The target is the CxxH/CxxC protein from Aneurinibacillus.

Target sequence: MLDPVKKEYLENGGERFIVCAADQLELALDEFVDEYGEAPDVYVLSEVEKEVVGWKAPKTCRYSAEKPAYILL

Starting nanobody, numbered sequentially along the chain: EVQLLESGGGEVQPGGSLRLSCAASGFTISSHATHWYRQAPGKQREWVSTIGKSGTTYYASSVKGRFTISRDNAKNTLYLQMSSLRAEDTAVYYCAKIKSGMGYGEDFQYWGQGTLVTVKP

Computed backbone of the complex, before any changes:
Amino acid sequence: MLDPVKKEYLENGGERFIVCAADQLELALDEFVDEYGEAPDVYVLSEVEKEVVGWKAPKTCRYSAEKPAYILL
Amino acid sequence: EVQLLESGGGEVQPGGSLRLSCAASGFTISSHATHWYRQAPGKQREWVSTIGKSGTTYYASSVKGRFTISRDNAKNTLYLQMSSLRAEDTAVYYCAKIKSGMGYGEDFQYWGQGTLVTVKP
Repeated sequence: MLDPVKKEYLENGGERFIVCAADQLELALDEFVDEYGEAPDVYVLSEVEKEVVGWKAPKTCRYSAEKPAYILL
Repeated sequence: EVQLLESGGGEVQPGGSLRLSCAASGFTISSHATHWYRQAPGKQREWVSTIGKSGTTYYASSVKGRFTISRDNAKNTLYLQMSSLRAEDTAVYYCAKIKSGMGYGEDFQYWGQGTLVTVKP
């Protein structure tokens, strides 16, 4: 279940997130903390797409053309 | 101006080893995550390894345990030590640096010209 604050952020066009493949999660966590100074929440990307109607994730992961599995925000 | 220059590629037999270098200029290598990618003929470019700003290292599952990413901050140079090489590792290898901020695709990366690694069948 997506945090209501994070849901509203995405609905309003927020771009502060990383999507990644399953084997990229540790890298993505480290990079999020390095960039923003705080730990992200981690969600299964398909559940966020269902919950945040009209929002579309990037088609590829931050680091590769692999199918994304997680979103960090 | 950011520049990345790969070297160290060549031909090697299966089970062999090579060390790739990436000389960086225009930025301080220890202040940014830097990456190795590779592209085999007819395939999409794939992520191989990353060393983070803090020095933590990450690997794609296909190379984990065989490849080691490192850097020499005094020389501003990124390395990829490859061992136990297989035919499937044949590719052009690129080093890359993500531009500032969050984003995806080539617009958020600087790339080198690449160095060819050929593992003989």

All structures and binding effects described here are computed, and none has been tested by experiment.

The first variant changes the nanobody's Ala33 to Phe in CDR1 and Met102 to Leu in CDR3. Computed binding goes up sharply, from a start that has no reliable pose. Phe33 lies against Leu27, Asp30, Glu31 and Asp34 on a target helix. Leu102 settles among the target's Ile18, Glu31, Glu35, Tyr36 and Arg62, and its backbone hydrogen-bonds to that arginine. Even charged side chains have nonpolar stems, so both new residues probably bury useful surface, though their contributions cannot be separated. This variant becomes the template, the design on which further mutations are made.

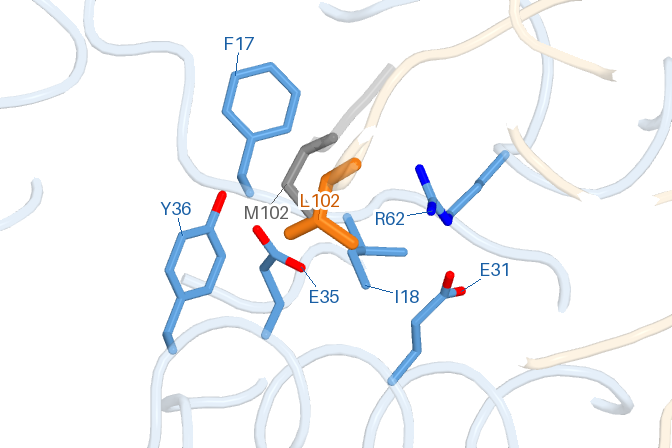
Met102 to Leu near target Ile18, Tyr36 and Arg62, with the old side chain gray, the new one orange and target residues blue. Dashes in these pictures mark polar contacts in a single prediction; the text follows the consensus of the predictions, so the two can differ.

Next come Phe33 to Ser, Leu102 to Gly and, in CDR3, Phe108 to Ala. Computed binding drops steeply, and no convincing complex forms. Phe108 had no lasting contact with the target, so the likelier cause is the removal of the hydrophobic side chains at 33 and 102.

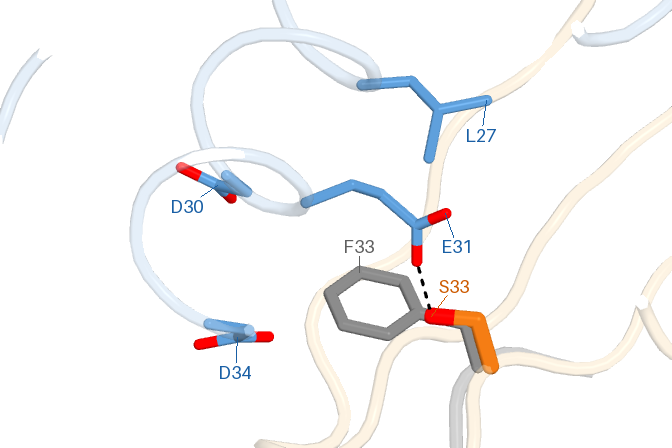
Phe33 to Ser beside target Leu27, Asp30, Glu31 and Asp34.

Within CDR3, Ile98 to Asp is combined with Ser100 to Gly and Gln109 to Phe, and computed binding goes up. Ile98 only grazed target Glu31 and Arg62. Asp98 forms a salt bridge with Arg62, which plausibly outweighs its closeness to the negative Glu31. Position 100 makes no steady contact either way, while Phe109 just reaches Arg62. The binder gives up His35's packing on target Tyr63 and Gly101's backbone hydrogen bond to Arg62. All three mutations enter the template.

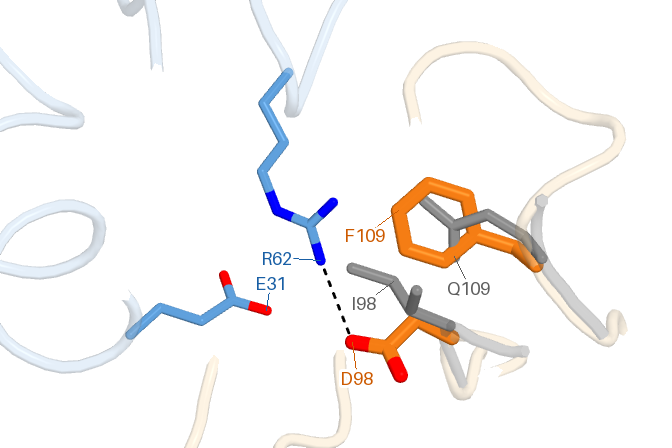
Ile98 to Asp and Gln109 to Phe, with target Glu31 and Arg62.

Tyr59 to Leu in CDR2, together with Asp98 to Glu and Gly101 to Arg, leaves computed binding about level. Glu98 keeps both the salt bridge to target Arg62 and the proximity to Glu31, so either acid seems to serve. Leu59 brushes target Asp23 as the tyrosine did, and Arg101 merely skims Arg62. The template stays as it is.

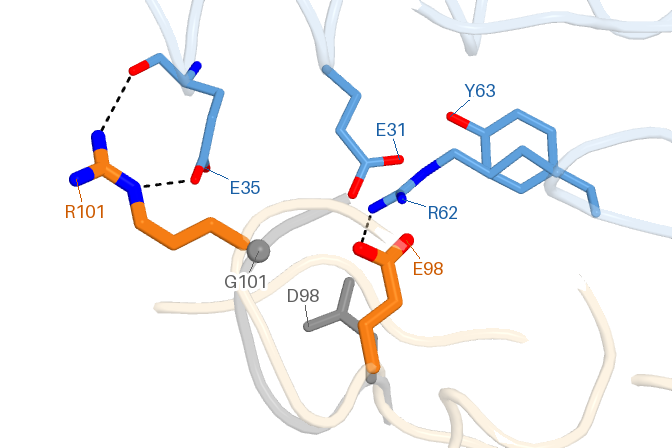
Asp98 to Glu and Gly101 to Arg near target Glu31, Glu35 and Arg62.

Reverting Asp98 to Ile while changing Leu102 to Gly sends computed binding far down. The salt bridge disappears, and glycine keeps only glancing contact with target Glu35 and Arg62 where leucine filled a broad patch. New packing of binder His35 on target Tyr63 and binder Tyr104 on target Pro58 evidently cannot compensate.

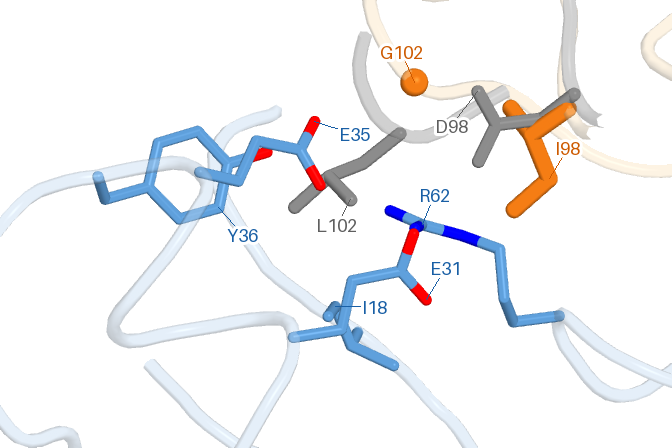
Leu102 to Gly and Asp98 to Ile, with target Ile18, Glu31, Glu35 and Arg62.

With Thr50 to Leu in CDR2 and Gly101 to Gln, computed binding falls heavily and the pose becomes uncertain. Thr50 rested against target Leu27, and Gly101 lightly touched Glu35 and Arg62. Leucine may crowd the helix, or glutamine may disturb the loop, although the earlier tolerance of arginine at 101 points more toward position 50.

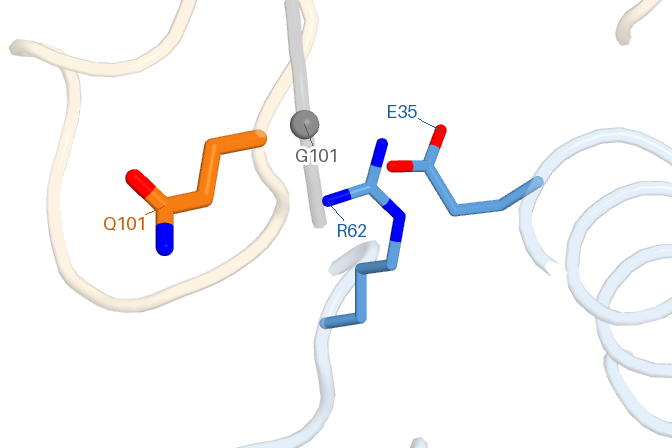
Gly101 to Gln, laid onto the template's pose near target Glu35 and Arg62.

Tyr58 to Lys in CDR2 is paired with Leu102 to Trp. The result is a large fall in computed binding, with no dependable pose. Tyr58 had covered target Glu26, Leu27 and Asp30 and hydrogen-bonded to Asp30. Lysine suits those acids in charge but lacks the flat ring, and tryptophan may be too bulky for the leucine's site.

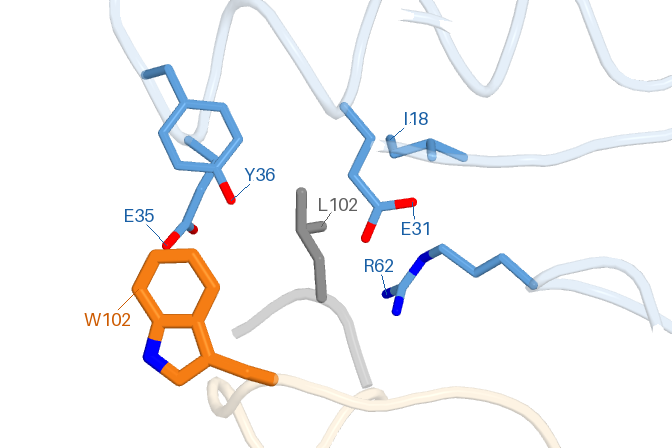
Leu102 to Trp, placed on the template's pose among target Ile18, Glu35, Tyr36 and Arg62.

Changing Leu102 to Ile and, also in CDR3, Tyr104 to Asn makes little difference to computed binding. Isoleucine occupies nearly the same patch, trading target Glu31 for Phe32. Tyr104 had packed against target Val19, Cys61 and Arg62 and hydrogen-bonded to the Val19 backbone. Asparagine bonds to the backbones of Phe17, Val19 and Arg62, which may make up for the missing ring. Elsewhere, binder Phe109 packs more closely on Arg62, and binder Tyr37 loses its hydrogen bond to target Tyr63. Neither mutation is kept.

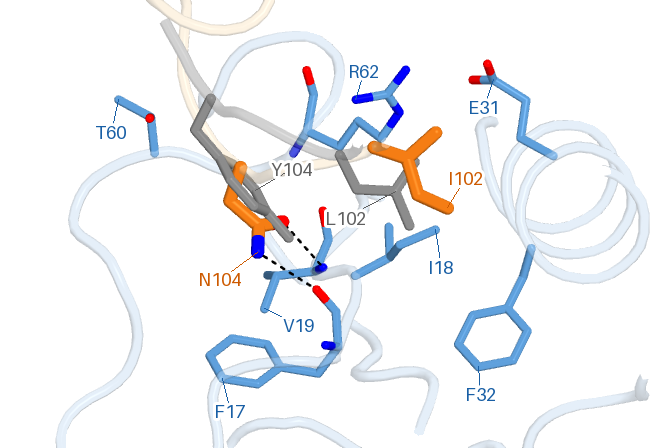
Tyr104 to Asn and Leu102 to Ile, with target Phe17, Val19, Phe32 and Arg62.

Asp98 to Lys with Leu102 to Tyr brings computed binding down. Lysine puts a positive charge beside target Arg62, presumably replacing attraction with repulsion. Tyr102 still meets target Tyr36 but otherwise leaves the leucine's patch for Glu15 and Arg16. Among other shifts, binder Gly103 loses its backbone hydrogen bond to Arg62.

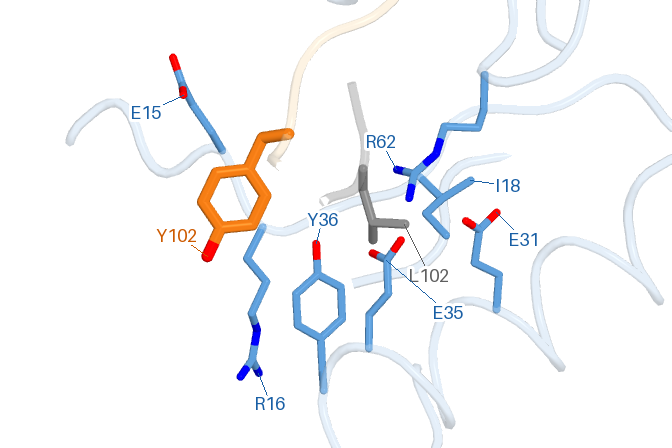
Leu102 to Tyr amid target Glu15, Arg16, Ile18 and Tyr36.

Another variant carries Phe33 to Glu, Tyr59 to Ala and Tyr104 to Gly. Computed binding plunges, leaving no trustworthy pose. Glutamate would face target Asp30, Glu31 and Asp34 with a like charge, and glycine cannot supply the packing of Tyr104. Tyr59 hardly touched the target, so its loss probably matters less.

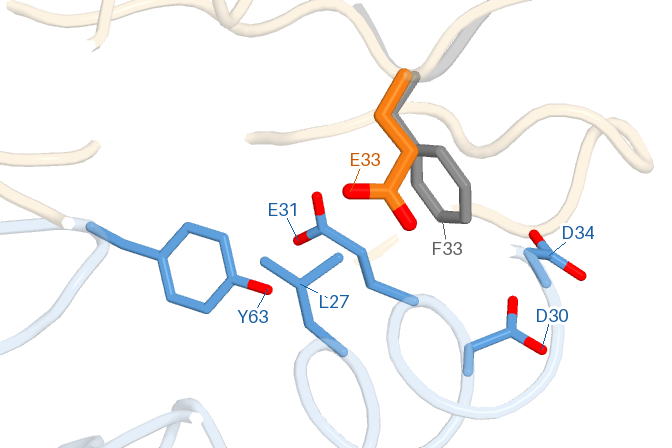
Phe33 to Glu against target Leu27, Asp30, Glu31 and Asp34.

After Leu102 to Gln and Tyr104 to Leu, computed binding goes down. The polar glutamine hydrogen-bonds to the backbone of target Phe17 but gives up the packing of Leu102. Leu104, whose side chain cannot hydrogen-bond, leaves target Val19 for Ser64. Binder Gly103 also loses its bond to target Arg62, suggesting that the loop is seated less well.

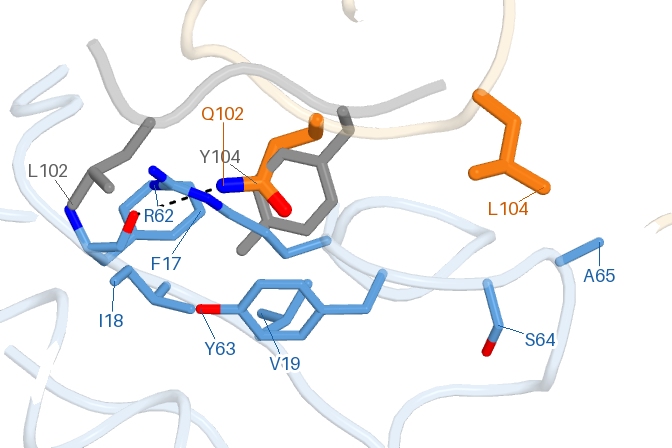
Tyr104 to Leu and Leu102 to Gln near target Phe17, Val19 and Ser64, with the template laid onto the new pose.

Thr50 to Ile plus Tyr104 to Met lowers computed binding greatly, and the nanobody finds no clear placement. Isoleucine adds bulk next to target Leu27, while methionine lacks a donor for the hydrogen bond to the target's Val19 backbone. Either could be responsible.

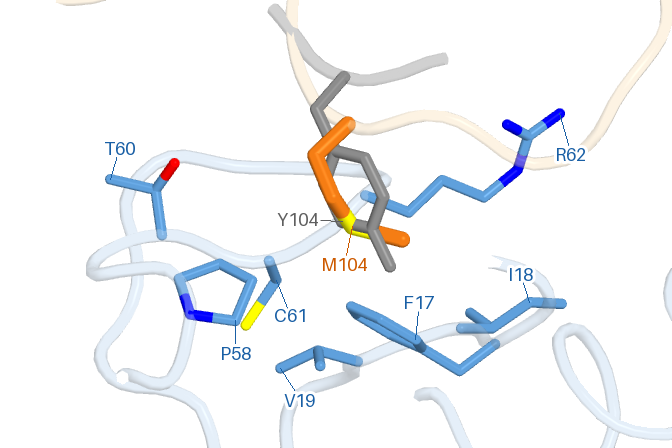
Tyr104 to Met, with target Val19, Cys61 and Arg62.

Two CDR2 mutations, Lys53 to Val and Thr56 to Pro, accompany Tyr104 to His. Here computed binding declines. Histidine preserves the hydrogen bond to target Val19 and packs widely around it, and Pro56 grazes target Asp30 much as threonine did. The clearest loss is the salt bridge from Lys53 to target Asp34, which makes it the likeliest explanation, though it is not tested alone.

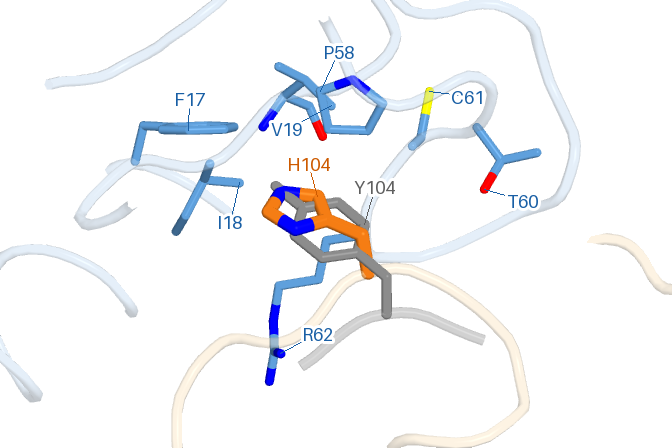
Tyr104 to His among target Phe17, Ile18, Val19, Pro58 and Arg62.

Combining Gly52 to Lys in CDR2 with Tyr58 to Ile and Tyr104 to Arg drives computed binding far down. There is no credible pose to inspect, but both tyrosines had supplied packing and a hydrogen bond. Gly52 sat just within reach of target Asp30, where a long side chain may not fit despite its favorable charge.

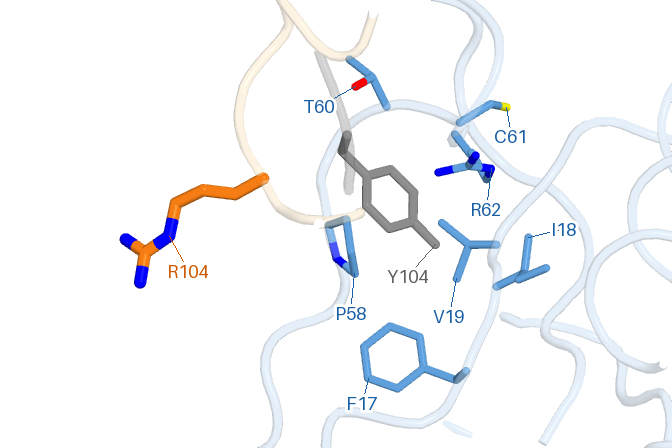
Tyr104 to Arg, overlaid on the template's pose by target Val19, Cys61 and Arg62.

The next set is Thr50 to Val, Tyr58 to Trp and Leu102 to Asp. Computed binding goes down a long way, and the pose is unresolved. Aspartate would bring a negative charge toward target Glu31 and Glu35 in place of a hydrophobic contact. Valine and tryptophan also each remove a hydroxyl beside the target helix, where Tyr58 had bonded to Asp30.

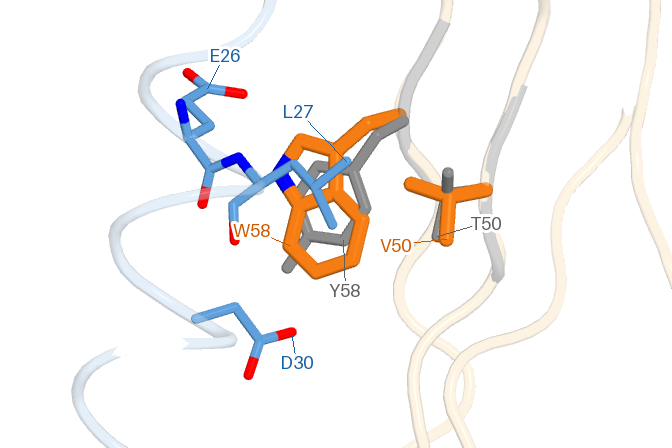
Tyr58 to Trp and Thr50 to Val, set onto the template's pose beside target Glu26, Leu27 and Asp30.

Thr50 to Ser together with Phe108 to Ala raises computed binding. Serine keeps both the hydroxyl and the contact with target Leu27 in a smaller side chain. Ala108 lightly touches target Arg62, where phenylalanine had no steady contact, and binder Tyr104 gains packing on target Pro58. Less bulk may let the surfaces settle together, but these small contact changes do not fully explain the gain. Both mutations join the template.

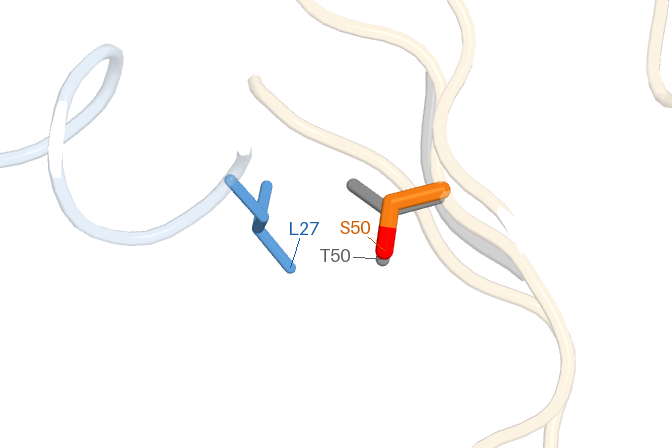
Thr50 to Ser next to target Leu27.

With Tyr58 to Val and Tyr104 to Asp, computed binding drops sharply and no reliable pose remains. Valine cannot reproduce the ring's spread over the helix or its hydrogen bond to target Asp30. Aspartate resembles the asparagine tolerated at 104, but it is charged and lacks a side-chain donor, which may make it a poor partner for the target backbone.

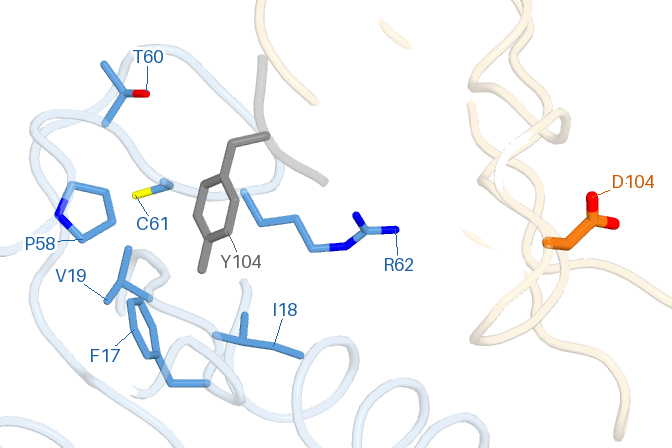
Tyr104 to Asp, laid onto the template's pose near target Val19, Pro58, Cys61 and Arg62.

The best design overall is the template carrying Ala33 to Phe, Thr50 to Ser, Ile98 to Asp, Ser100 to Gly, Met102 to Leu, Phe108 to Ala and Gln109 to Phe. Its computed binding is far above that of the starting nanobody.

Final sequence: EVQLLESGGGEVQPGGSLRLSCAASGFTISSHFTHWYRQAPGKQREWVSSIGKSGTTYYASSVKGRFTISRDNAKNTLYLQMSSLRAEDTAVYYCAKDKGGLGYGEDAFYWGQGTLVTVKP

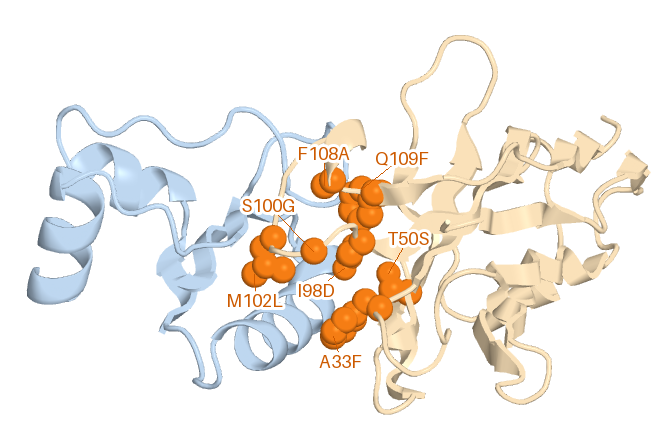
The final complex, with the target pale blue, the binder pale orange and the side chains that differ from the start as orange spheres.

The predictions favor a binder that covers the target's acidic helix while CDR3 engages the Ile18 and Val19 strand and the loop around Arg62. Because mutations always come in groups, the preference at each position is an inference. Along the helix, the favored binder residues are an aromatic Phe33, Tyr58 for packing and a hydrogen bond to target Asp30, a positive Lys53 opposite target Asp34, and a small hydroxyl side chain at 50 against target Leu27. The binder's framework adds contacts through residues that are never varied, including Tyr37 and Trp47 on target Tyr63 and Ser61 on target Asp23.

In CDR3, the models prefer an acid at 98 to pair with target Arg62, and a branched aliphatic residue, Leu or Ile, at 102. Position 104 does best with a side chain that both packs and hydrogen-bonds to the target's Val19 backbone, as Tyr does and as Asn does alongside Ile102. The predictions argue against a positive charge at 98, Ser or Glu at 33, aliphatic replacements at 50, giving up Tyr58, and glycine, polar residues or large aromatics at 102.